# Substitutions in a minibinder against a DUF192 domain-containing protein

The target is a DUF192 domain-containing protein from an Alphaproteobacteria bacterium.

Target sequence: MSTLLALLLSMPALASDRTTVEIRRADKSVASFKAELATDPDSRARGLMFRKKLASNAGMLFVYDEPGRRAFWMKNTLIPLDMLFFNQKGELVYIHSEATPEDLTPLGPNRNDICAILEIAGGQAARQKIKVGDRLVVENGNACLP

Starting binder sequence: QAMGNLSKEELLEYLGLIYKKLALKNKKNKKSKEKVRKEFEEKMKKIEELFGSDVFEDPEFQKKLDEILAEIEKEVNQ

Structure prediction before any mutation:
């Protein structure tokens, strides 16, 4: 009884927690977001489905264990989103601005080196002056985003 | 949200849904069948870029896709 309780109490939280995500601009300034993490296939497929609102400083960071080709869509997604695609160096290589709610058209760059995607409220990339070439900085990296 | 990796069968099903949506929308707007096919081909190019062209070059895949599109055209135009 005590051993099972101790194990549950000592286990680290699964990757459902929020993390601070910074986007470093060319002039070294940063845009900052508090992002939920999607680190497994089920959480990445669900994403921000059915959310009716997303705060201007909130987002979701989709994280993969290795670089690859990533296709995204707005299935069951009720609010417009900006989608920011990062390679294994943490470089922003593609932005899809203001993706249309419920649109099933596949979105993403013609690239095979994507390690992470940040989804934020539609229009925030422009408002925050985030551009291709900017750098992703997260508190904890992984094999794909060290 | 992430689409994940789609099997050939899942991709055919997805392309059929895309075409059906276009065909129904263009029936409401009274657009020609030729225009519907052209719009679908434009969307197909984007999908091919994201999933790789080797699947779309498979003759069996193309045959199944043509069959699915033809069935949708019969269904929508009834």
């Amino acid at each position: 009884m005590s051993t099972l309780l101790a194990l549950l109490l000592s286990m680290p939280a699964l990757a459902s927690d929020r993390t601070t995500v910074e986007i470093r601009r060319a002039d070294k300034s940063v845009a900052s977001f508090k992002a939920e993490l999607a680190t497994d296939p089920d959480s990445r497929a669900r994403g921000l489905m059915f959310r009716k609102k997303l705060a201007s400083n909130a987002g979701m960071l989709f994280v993969y264990d290795e670089p690859g080709r990533r296709a995204f869509w707005m299935k069951n997604t009720l609010i417009p989103l900006d989608m920011l695609f990062f390679n294994q160096k943490g470089e922003l290589v593609y932005i899809h601005s203001e993706a249309t709610p419920e649109d099933l058209t596949p979105l993403g760059p013609n690239r095979n080196d994507i390690c992470a995607i940040l989804e934020i409220a539609g229009g925030q990339a422009a408002r925050q002056k985030i551009k291709v070439g900017d750098r992703l900085v997260v508190e904890n990296g992984n094999a794909c985003l060290p | 949200q992430a689409m994940g990796n789609l099997s050939k069968e899942e991709l055919l099903e997805y392309l059929g849904l895309i075409y059906k949506k276009l065909a129904l929308k263009n029936k409401k707007n009274k657009k020609s069948k030729e225009k519907v096919r052209k719009e679908f081909e434009e969307k197909m190019k984007k999908i091919e870029e994201l999933f790789g062209s080797d699947v779309f070059e498979d003759p069996e895949f193309q045959k199944k896709l043509d069959e699915i599109l033809a069935e949708i055209e019969k269904e929508v135009n009834q």

All structures are computer models, and every effect on binding is predicted from them rather than measured.

## Lysine in place of Gln1

With lysine in place of Gln1 at the binder's N-terminus, the design ranks worse than the starting sequence, which remains the template for further substitutions. Gln1 lies against target residues Arg46 to Met49 and hydrogen-bonds to Thr77, Glu119 and the Leu48 backbone, while its own backbone pairs with that of target Trp73. The lysine design cannot be placed reliably on the target. A plausible reason is that an amide both donates and accepts hydrogen bonds, whereas the longer, charged lysine only donates.

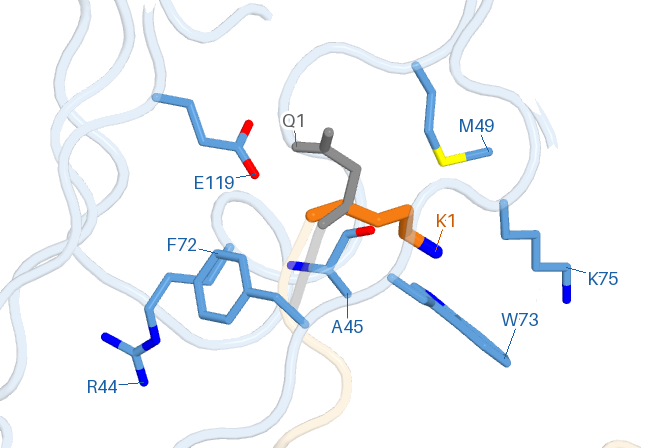
Lysine in place of binder Gln1 near target Met49, Trp73 and Glu119, with the old side chain gray, the new one orange and target residues blue. Only one of the repeated predictions is pictured each time, with dashes for its possible hydrogen bonds; some don't hold up in repeat predictions, and the text doesn't count them.

## Glutamine in place of Lys21, asparagine in place of Lys31

Glutamine in place of Lys21 in the binder's first helix, with asparagine in place of Lys31 in a loop, ranks better. Lys21 only grazes target Glu102, and Gln21 brushes Glu102, Asp103 and Leu104 just as lightly. Position 31 has no lasting contact in either form. These contacts neither explain the gain nor show which substitution matters. Both enter the template.

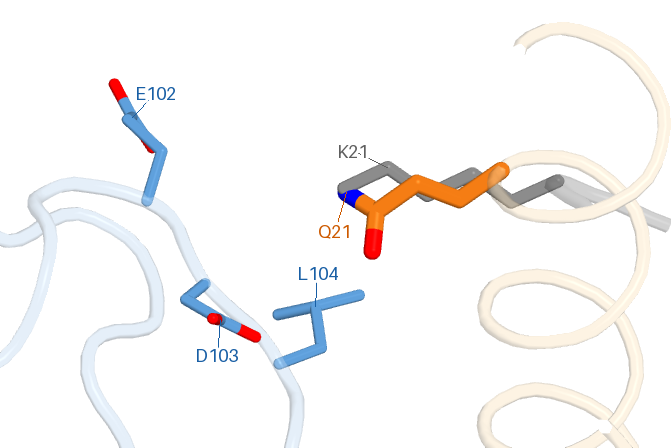
Glutamine in place of binder Lys21, with target Glu102, Asp103 and Leu104.

## Methionine in place of Gln1, phenylalanine in place of Tyr14

A design with methionine in place of Gln1 and phenylalanine in place of Tyr14 ranks worse and is dropped. In the template, Tyr14 of the first helix rests on target Trp73 and Leu104 and hydrogen-bonds to the Leu104 backbone. The new complex is too uncertain for its contacts to be read. Each substitution removes a polar group, and although loss of the Gln1 amide would fit the lysine result, their effects cannot be separated.

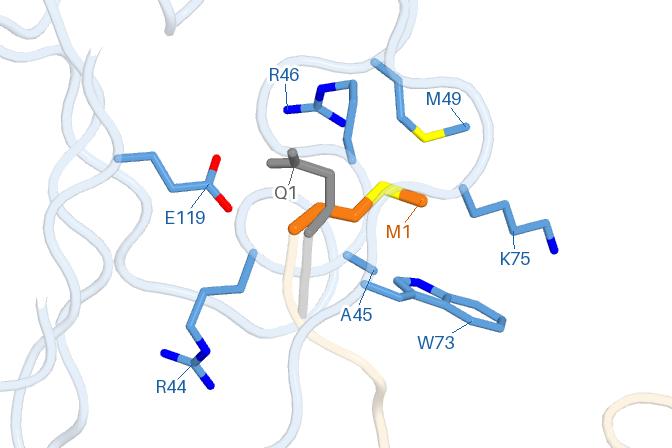
Methionine in place of binder Gln1, with target Arg46, Met49, Trp73 and Glu119.

## Glutamine in place of Glu49

Glutamine in place of Glu49, in the binder's second helix, ranks about the same, so the template keeps glutamate. Glu49 lies against target Asn110, whereas Gln49 hydrogen-bonds through its backbone to target Arg69. Such a bond needs no particular side chain, and the negative charge appears to contribute little here.

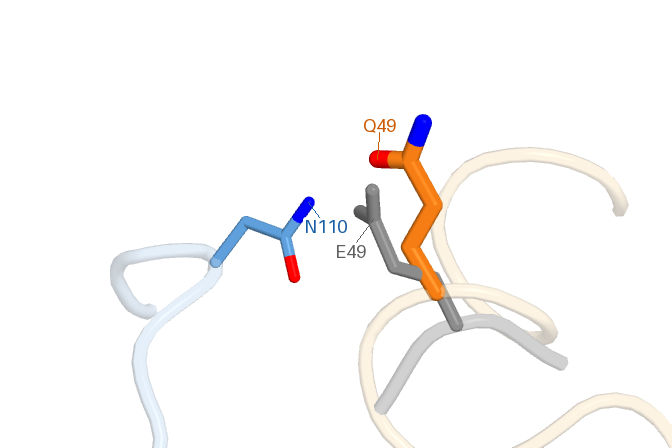
Glutamine in place of binder Glu49, with target Asn110.

## Tryptophan in place of Tyr14

With tryptophan in place of Tyr14, the design ranks about level with the template and is not adopted. The indole keeps the contact with target Trp73 and the hydrogen bond to the Leu104 backbone, but leans on Pro106 instead of Leu104, which binder Gln21 now covers. One aromatic hydrogen-bond donor seems to stand in for another, with no benefit from the larger ring.

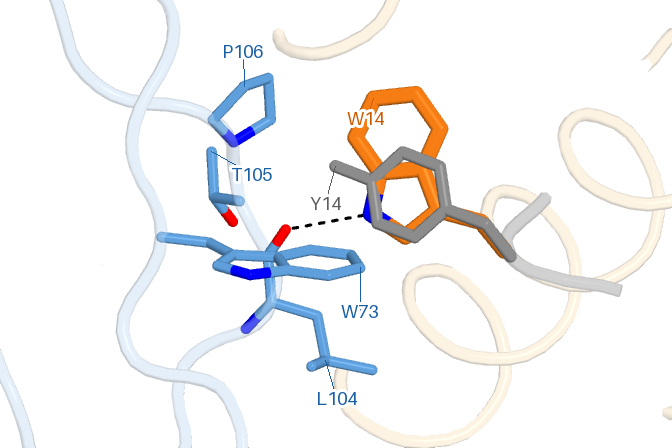
Tryptophan in place of binder Tyr14, with target Trp73, Leu104 and Pro106.

## Tyrosine in place of Gln1

Tyrosine in place of Gln1 ranks worse, and glutamine stays. No dependable binding arrangement emerges for this design. Tyrosine can both donate and accept hydrogen bonds, so that ability alone seems insufficient. The site formed by target Leu48, Thr77 and Glu119 probably also depends on the size and geometry of glutamine.

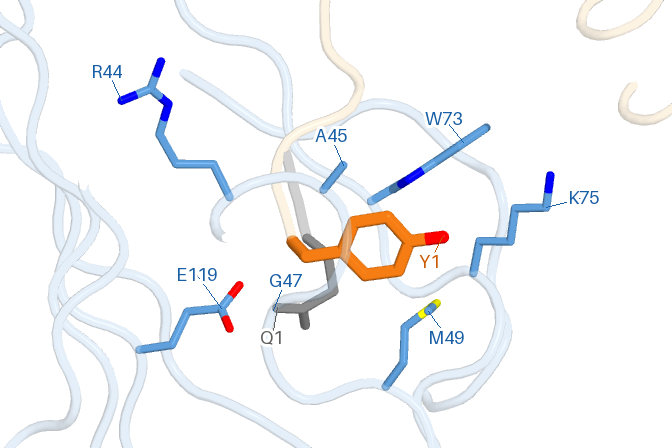
Tyrosine in place of binder Gln1, with target Gly47, Met49, Trp73 and Glu119.

## Histidine in place of Tyr14, valine in place of Lys43

Combining histidine in place of Tyr14 with valine in place of Lys43 gives a design that ranks far better and becomes the template. His14 stays against target Trp73 but gives up Leu104. Binder Gln21 takes over there, packing against Leu104 and hydrogen-bonding to its backbone.

In the second helix, the hydrogen bond from Lys43 to target Thr105 gives way to valine packing on Thr105 and Pro106, and binder Lys46 also settles against Pro106. A smaller residue at 14 and a nonpolar one at 43 may let both helices fit this target loop more closely, but neither can be credited alone.

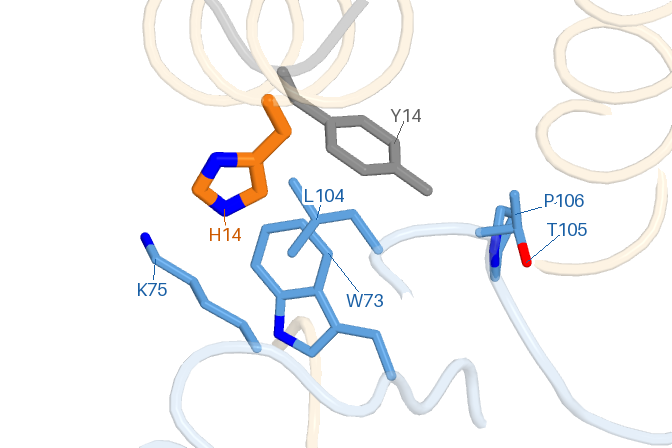
Histidine in place of binder Tyr14, with target Trp73, Lys75 and Leu104 to Pro106.

## Alanine in place of Gln21, tyrosine in place of Leu22

Alanine in place of Gln21, together with tyrosine in place of Leu22, ranks far worse, and neither is kept. In the template, Gln21 hydrogen-bonds to the backbones of target Glu102 and Leu104 and lies against Leu104. The short alanine makes no persistent contact. Next door, Tyr22 gains a hydrogen bond to target Thr105, which Leu22 only skims. Losing the glutamine's hold on the loop is the likelier cause, though the bulky tyrosine may contribute.

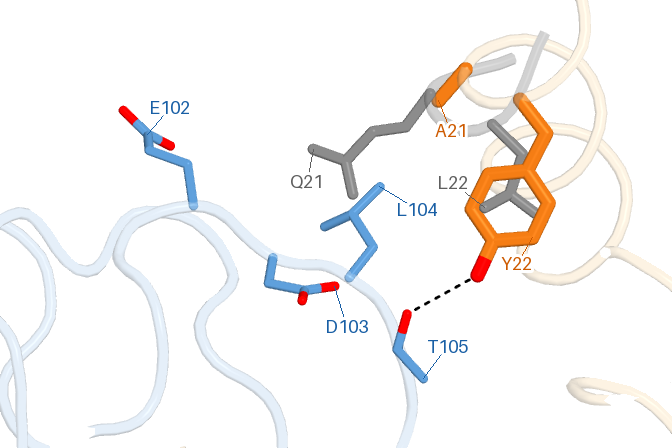
Alanine and tyrosine in place of binder Gln21 and Leu22, with target Glu102 to Thr105.

## Leucine in place of His14

The design with leucine in place of His14 ranks better and is the new template. Like histidine, leucine sits against target Trp73, and the contact changes lie elsewhere. Binder Leu17 now meets target Leu104, Ile18 meets Thr105 and Phe51 meets Pro106, while binder Val43 and Lys46 leave Pro106. A fully nonpolar side chain plausibly suits the indole surface and lets nearby hydrophobic residues settle. Position 14 appears to need neither a ring nor a hydrogen bond in this template.

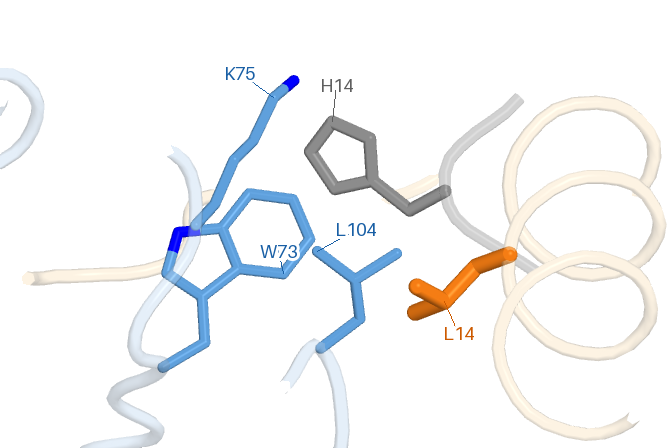
Leucine in place of binder His14, with target Trp73, Lys75 and Leu104.

## Glutamate in place of Ala2, valine in place of Ile18

Glutamate in place of Ala2 and valine in place of Ile18 leave the ranking essentially unchanged, and the template stands. Glu2 keeps alanine's backbone pairing with target Arg44 and its contacts with Arg44 and Phe72. It adds a salt bridge to Arg44, plus packing and a hydrogen bond with Tyr64. The shorter Val18 retains target Leu104 but loses Thr105, and binder Phe51 leaves Pro106. Gains and losses may cancel, or both may be small.

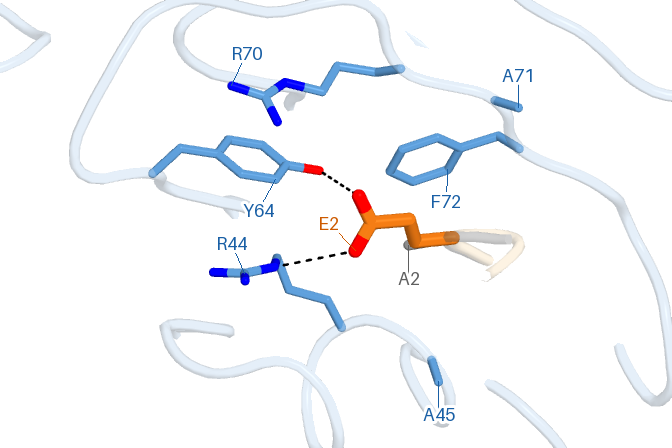
Glutamate in place of binder Ala2, with target Arg44, Tyr64 and Phe72.

## Phenylalanine in place of Met3, methionine in place of Leu50

With phenylalanine in place of Met3 and methionine in place of Leu50, the design ranks far worse and is discarded. Phe3 touches the same target residues as Met3 (Ala71, Phe72, Trp73 and Pro106) and keeps the backbone bond to Ala71. In the second helix, Met50 retains leucine's contacts with target Ala71 and Pro106 but loses Gly108. Binder Ile18 also parts from Thr105, and Phe51 from Pro106. A rigid ring at 3 or an unbranched chain at 50 could disturb this shared nonpolar cluster.

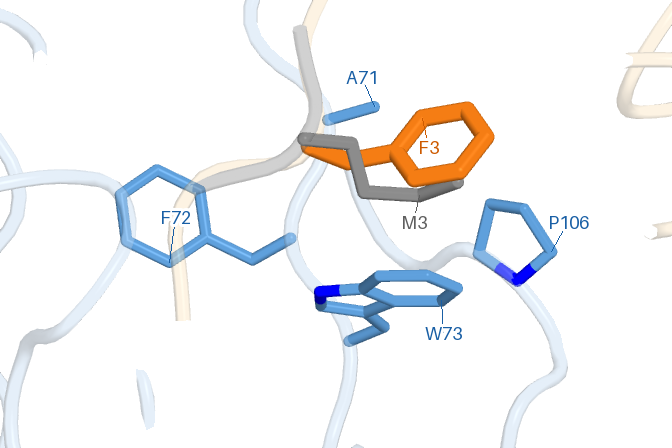
Phenylalanine in place of binder Met3, with target Ala71, Phe72, Trp73 and Pro106.

## Glycine in place of Leu50

Glycine in place of Leu50 ranks far worse, so leucine is retained. Packing from this position on target Ala71, Pro106 and Gly108 disappears, and the glycine backbone instead hydrogen-bonds to Arg69 and the Asn110 backbone. The binder shifts: its Phe51 reaches target Arg69 and Leu107, and its Leu14 reaches Pro106. Meanwhile, binder Ile18 loses Thr105 and Gln21 loses its bonds to Glu102 and Leu104. Leucine's bulk thus seems to position both helices, and the new contacts do not make up for it.

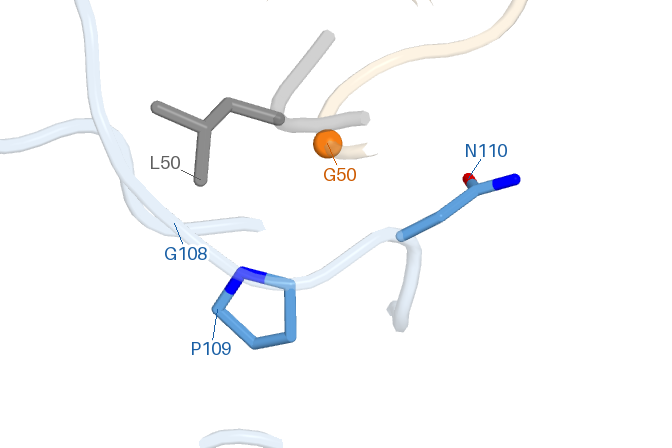
Glycine in place of binder Leu50, with the old binder laid onto the new pose beside target Gly108, Pro109 and Asn110.

## Glutamate in place of Ala2, leucine in place of Val55

Pairing glutamate in place of Ala2 with leucine in place of Val55 ranks about the same, and neither is carried forward. Glu2 again adds the salt bridge to target Arg44 and the hydrogen bond to Tyr64. Position 55, in the third helix, has no stable target contact before or after. Target Pro106 gains binder Lys46 and loses Phe51. Even with Ile18 intact, the added polar contacts bring no evident benefit.

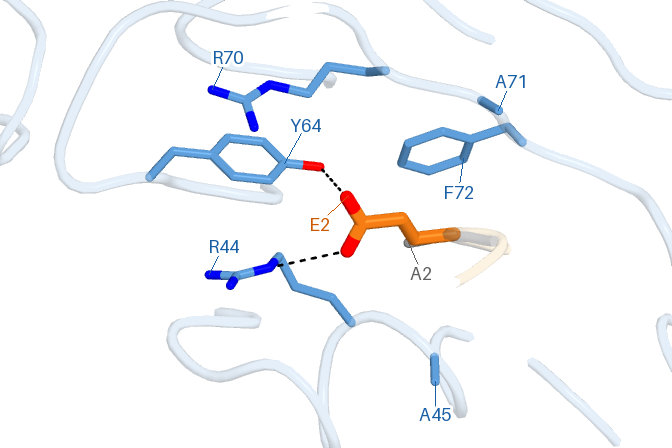
Glutamate in place of binder Ala2, near target Arg44, Tyr64 and Arg70 to Phe72.

## Valine in place of Leu50, leucine in place of Phe51

The design carrying valine in place of Leu50 and leucine in place of Phe51 ranks worse and is set aside. Val50 still reaches target Ala71, Pro106 and Gly108, adding Leu107 and a backbone hydrogen bond to Arg69. Leu51 keeps Pro106 but loses Ala71. Binder Ile47 gains target Thr105, while the hydrogen bonds from binder Gln21 and Lys46 to the backbones of Leu104 and Gly108, respectively, disappear. The smaller pair may reseat the second helix at the expense of these bonds.

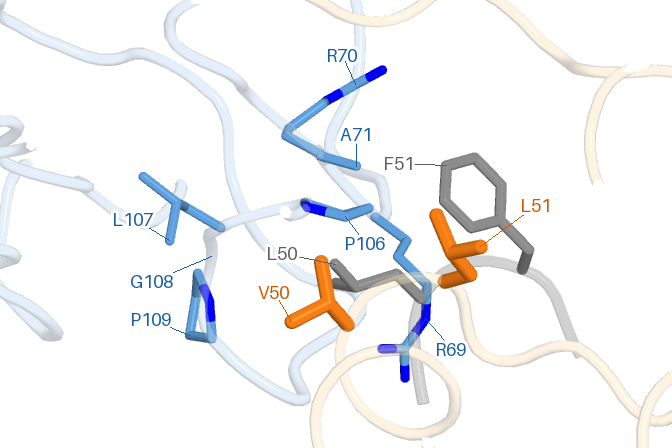
Valine and leucine in place of binder Leu50 and Phe51, with target Arg69 to Ala71 and Pro106 to Pro109.

## Valine in place of Ile18, glutamine in place of Glu39

Valine in place of Ile18, with glutamine in place of Glu39, ranks roughly on a par with the template, which is unchanged. Val18 again holds target Leu104 and loses Thr105. Position 39, in the second helix, does not engage the target steadily in either form. Isoleucine's extra reach to Thr105 therefore appears dispensable.

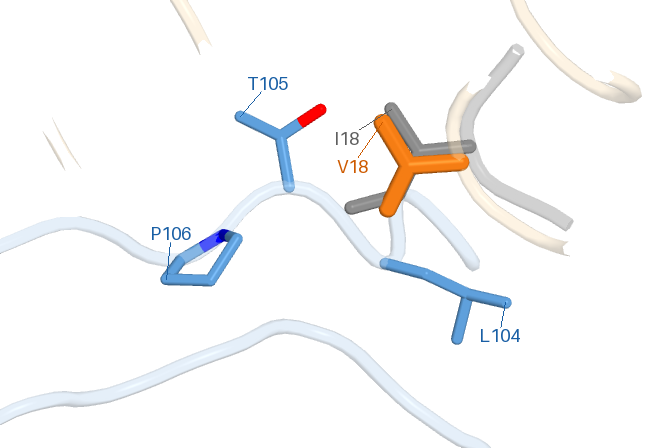
Valine in place of binder Ile18, with target Leu104, Thr105 and Pro106.

## Tyrosine in place of Glu49, glutamine in place of Leu50

With tyrosine in place of Glu49 and glutamine in place of Leu50, the design ranks far worse and is not kept. Tyr49 stays against target Asn110, trades a backbone hydrogen bond to Arg69 for packing, and bonds to the Arg111 backbone. Gln50 touches Arg69 and Ala71 but no longer Pro106 or Gly108. Binder Phe51 loses both Ala71 and Pro106, although Leu14 gains Leu104. A polar amide probably suits this nonpolar patch poorly, but an effect of the tyrosine cannot be excluded.

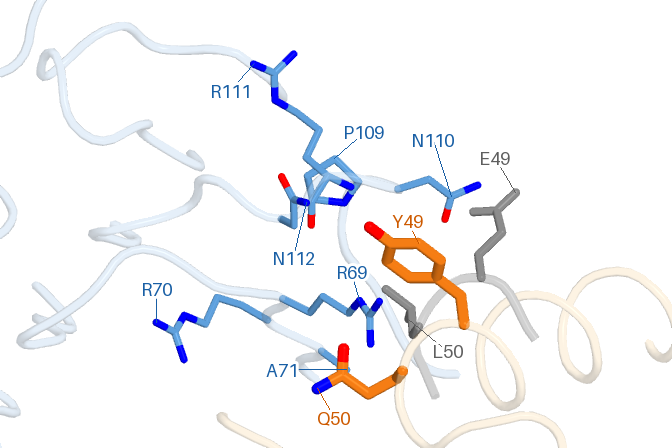
Tyrosine and glutamine in place of binder Glu49 and Leu50, with target Arg69 to Ala71 and Pro109 to Asn112.

## Glutamate in place of Ala2

On its own, glutamate in place of Ala2 ranks about the same, and alanine stays. The salt bridge to target Arg44 and the hydrogen bond to Tyr64 recur. Binder Leu14 gains target Leu104, and binder Lys46 replaces Phe51 against Pro106. The new polar bonds may only repay the cost of taking a flexible, charged side chain out of water.

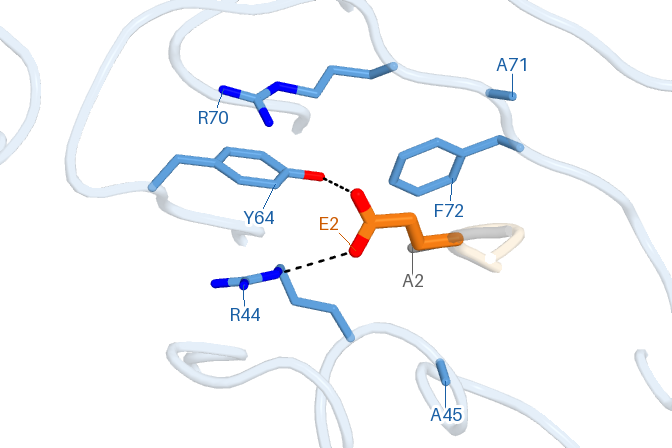
Glutamate in place of binder Ala2, beside target Arg44, Ala45, Tyr64 and Phe72.

## The final design and the target's preferences

The best design has leucine in place of Tyr14, glutamine in place of Lys21, asparagine in place of Lys31 and valine in place of Lys43. It ranks far better than the start, and its interface is predicted with confidence.

Final binder sequence: QAMGNLSKEELLELLGLIYKQLALKNKKNKNSKEKVRKEFEEVMKKIEELFGSDVFEDPEFQKKLDEILAEIEKEVNQ

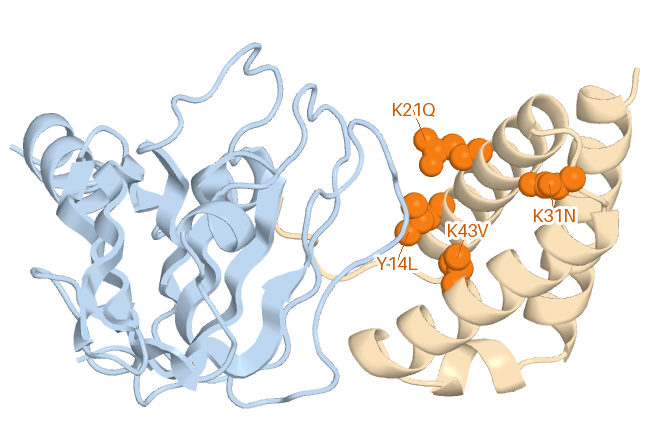
The final complex, with the target pale blue, the binder pale orange and side chains that differ from the start as orange spheres.

The predictions favor a binder whose first three residues pair through their backbone with target Trp73, Arg44 and Ala71. Gln1 supplies an amide near target Leu48, Thr77 and Glu119, and Met3 a flexible nonpolar chain among Ala71, Phe72, Trp73 and Pro106. In the first helix, they favor leucine at 14 against target Trp73, aliphatic residues at 17 and 18 against Leu104, and glutamine at 21 bonding to the loop backbone. In the second, they favor Leu50 and Phe51 over target Ala71 and Pro106.

The clearest substitutions to avoid are lysine or tyrosine at binder position 1 and glycine at 50. Other replacements tried at those positions also rank worse, as do phenylalanine at 3, alanine at 21 and leucine at 51, though that evidence comes only from paired substitutions. Binder positions 2, 18 and 49 tolerate glutamate, valine and glutamine, respectively. Overall, the predictions favor preserving the nonpolar cluster and the glutamine hydrogen bonds over adding polar contacts at the edge of the site.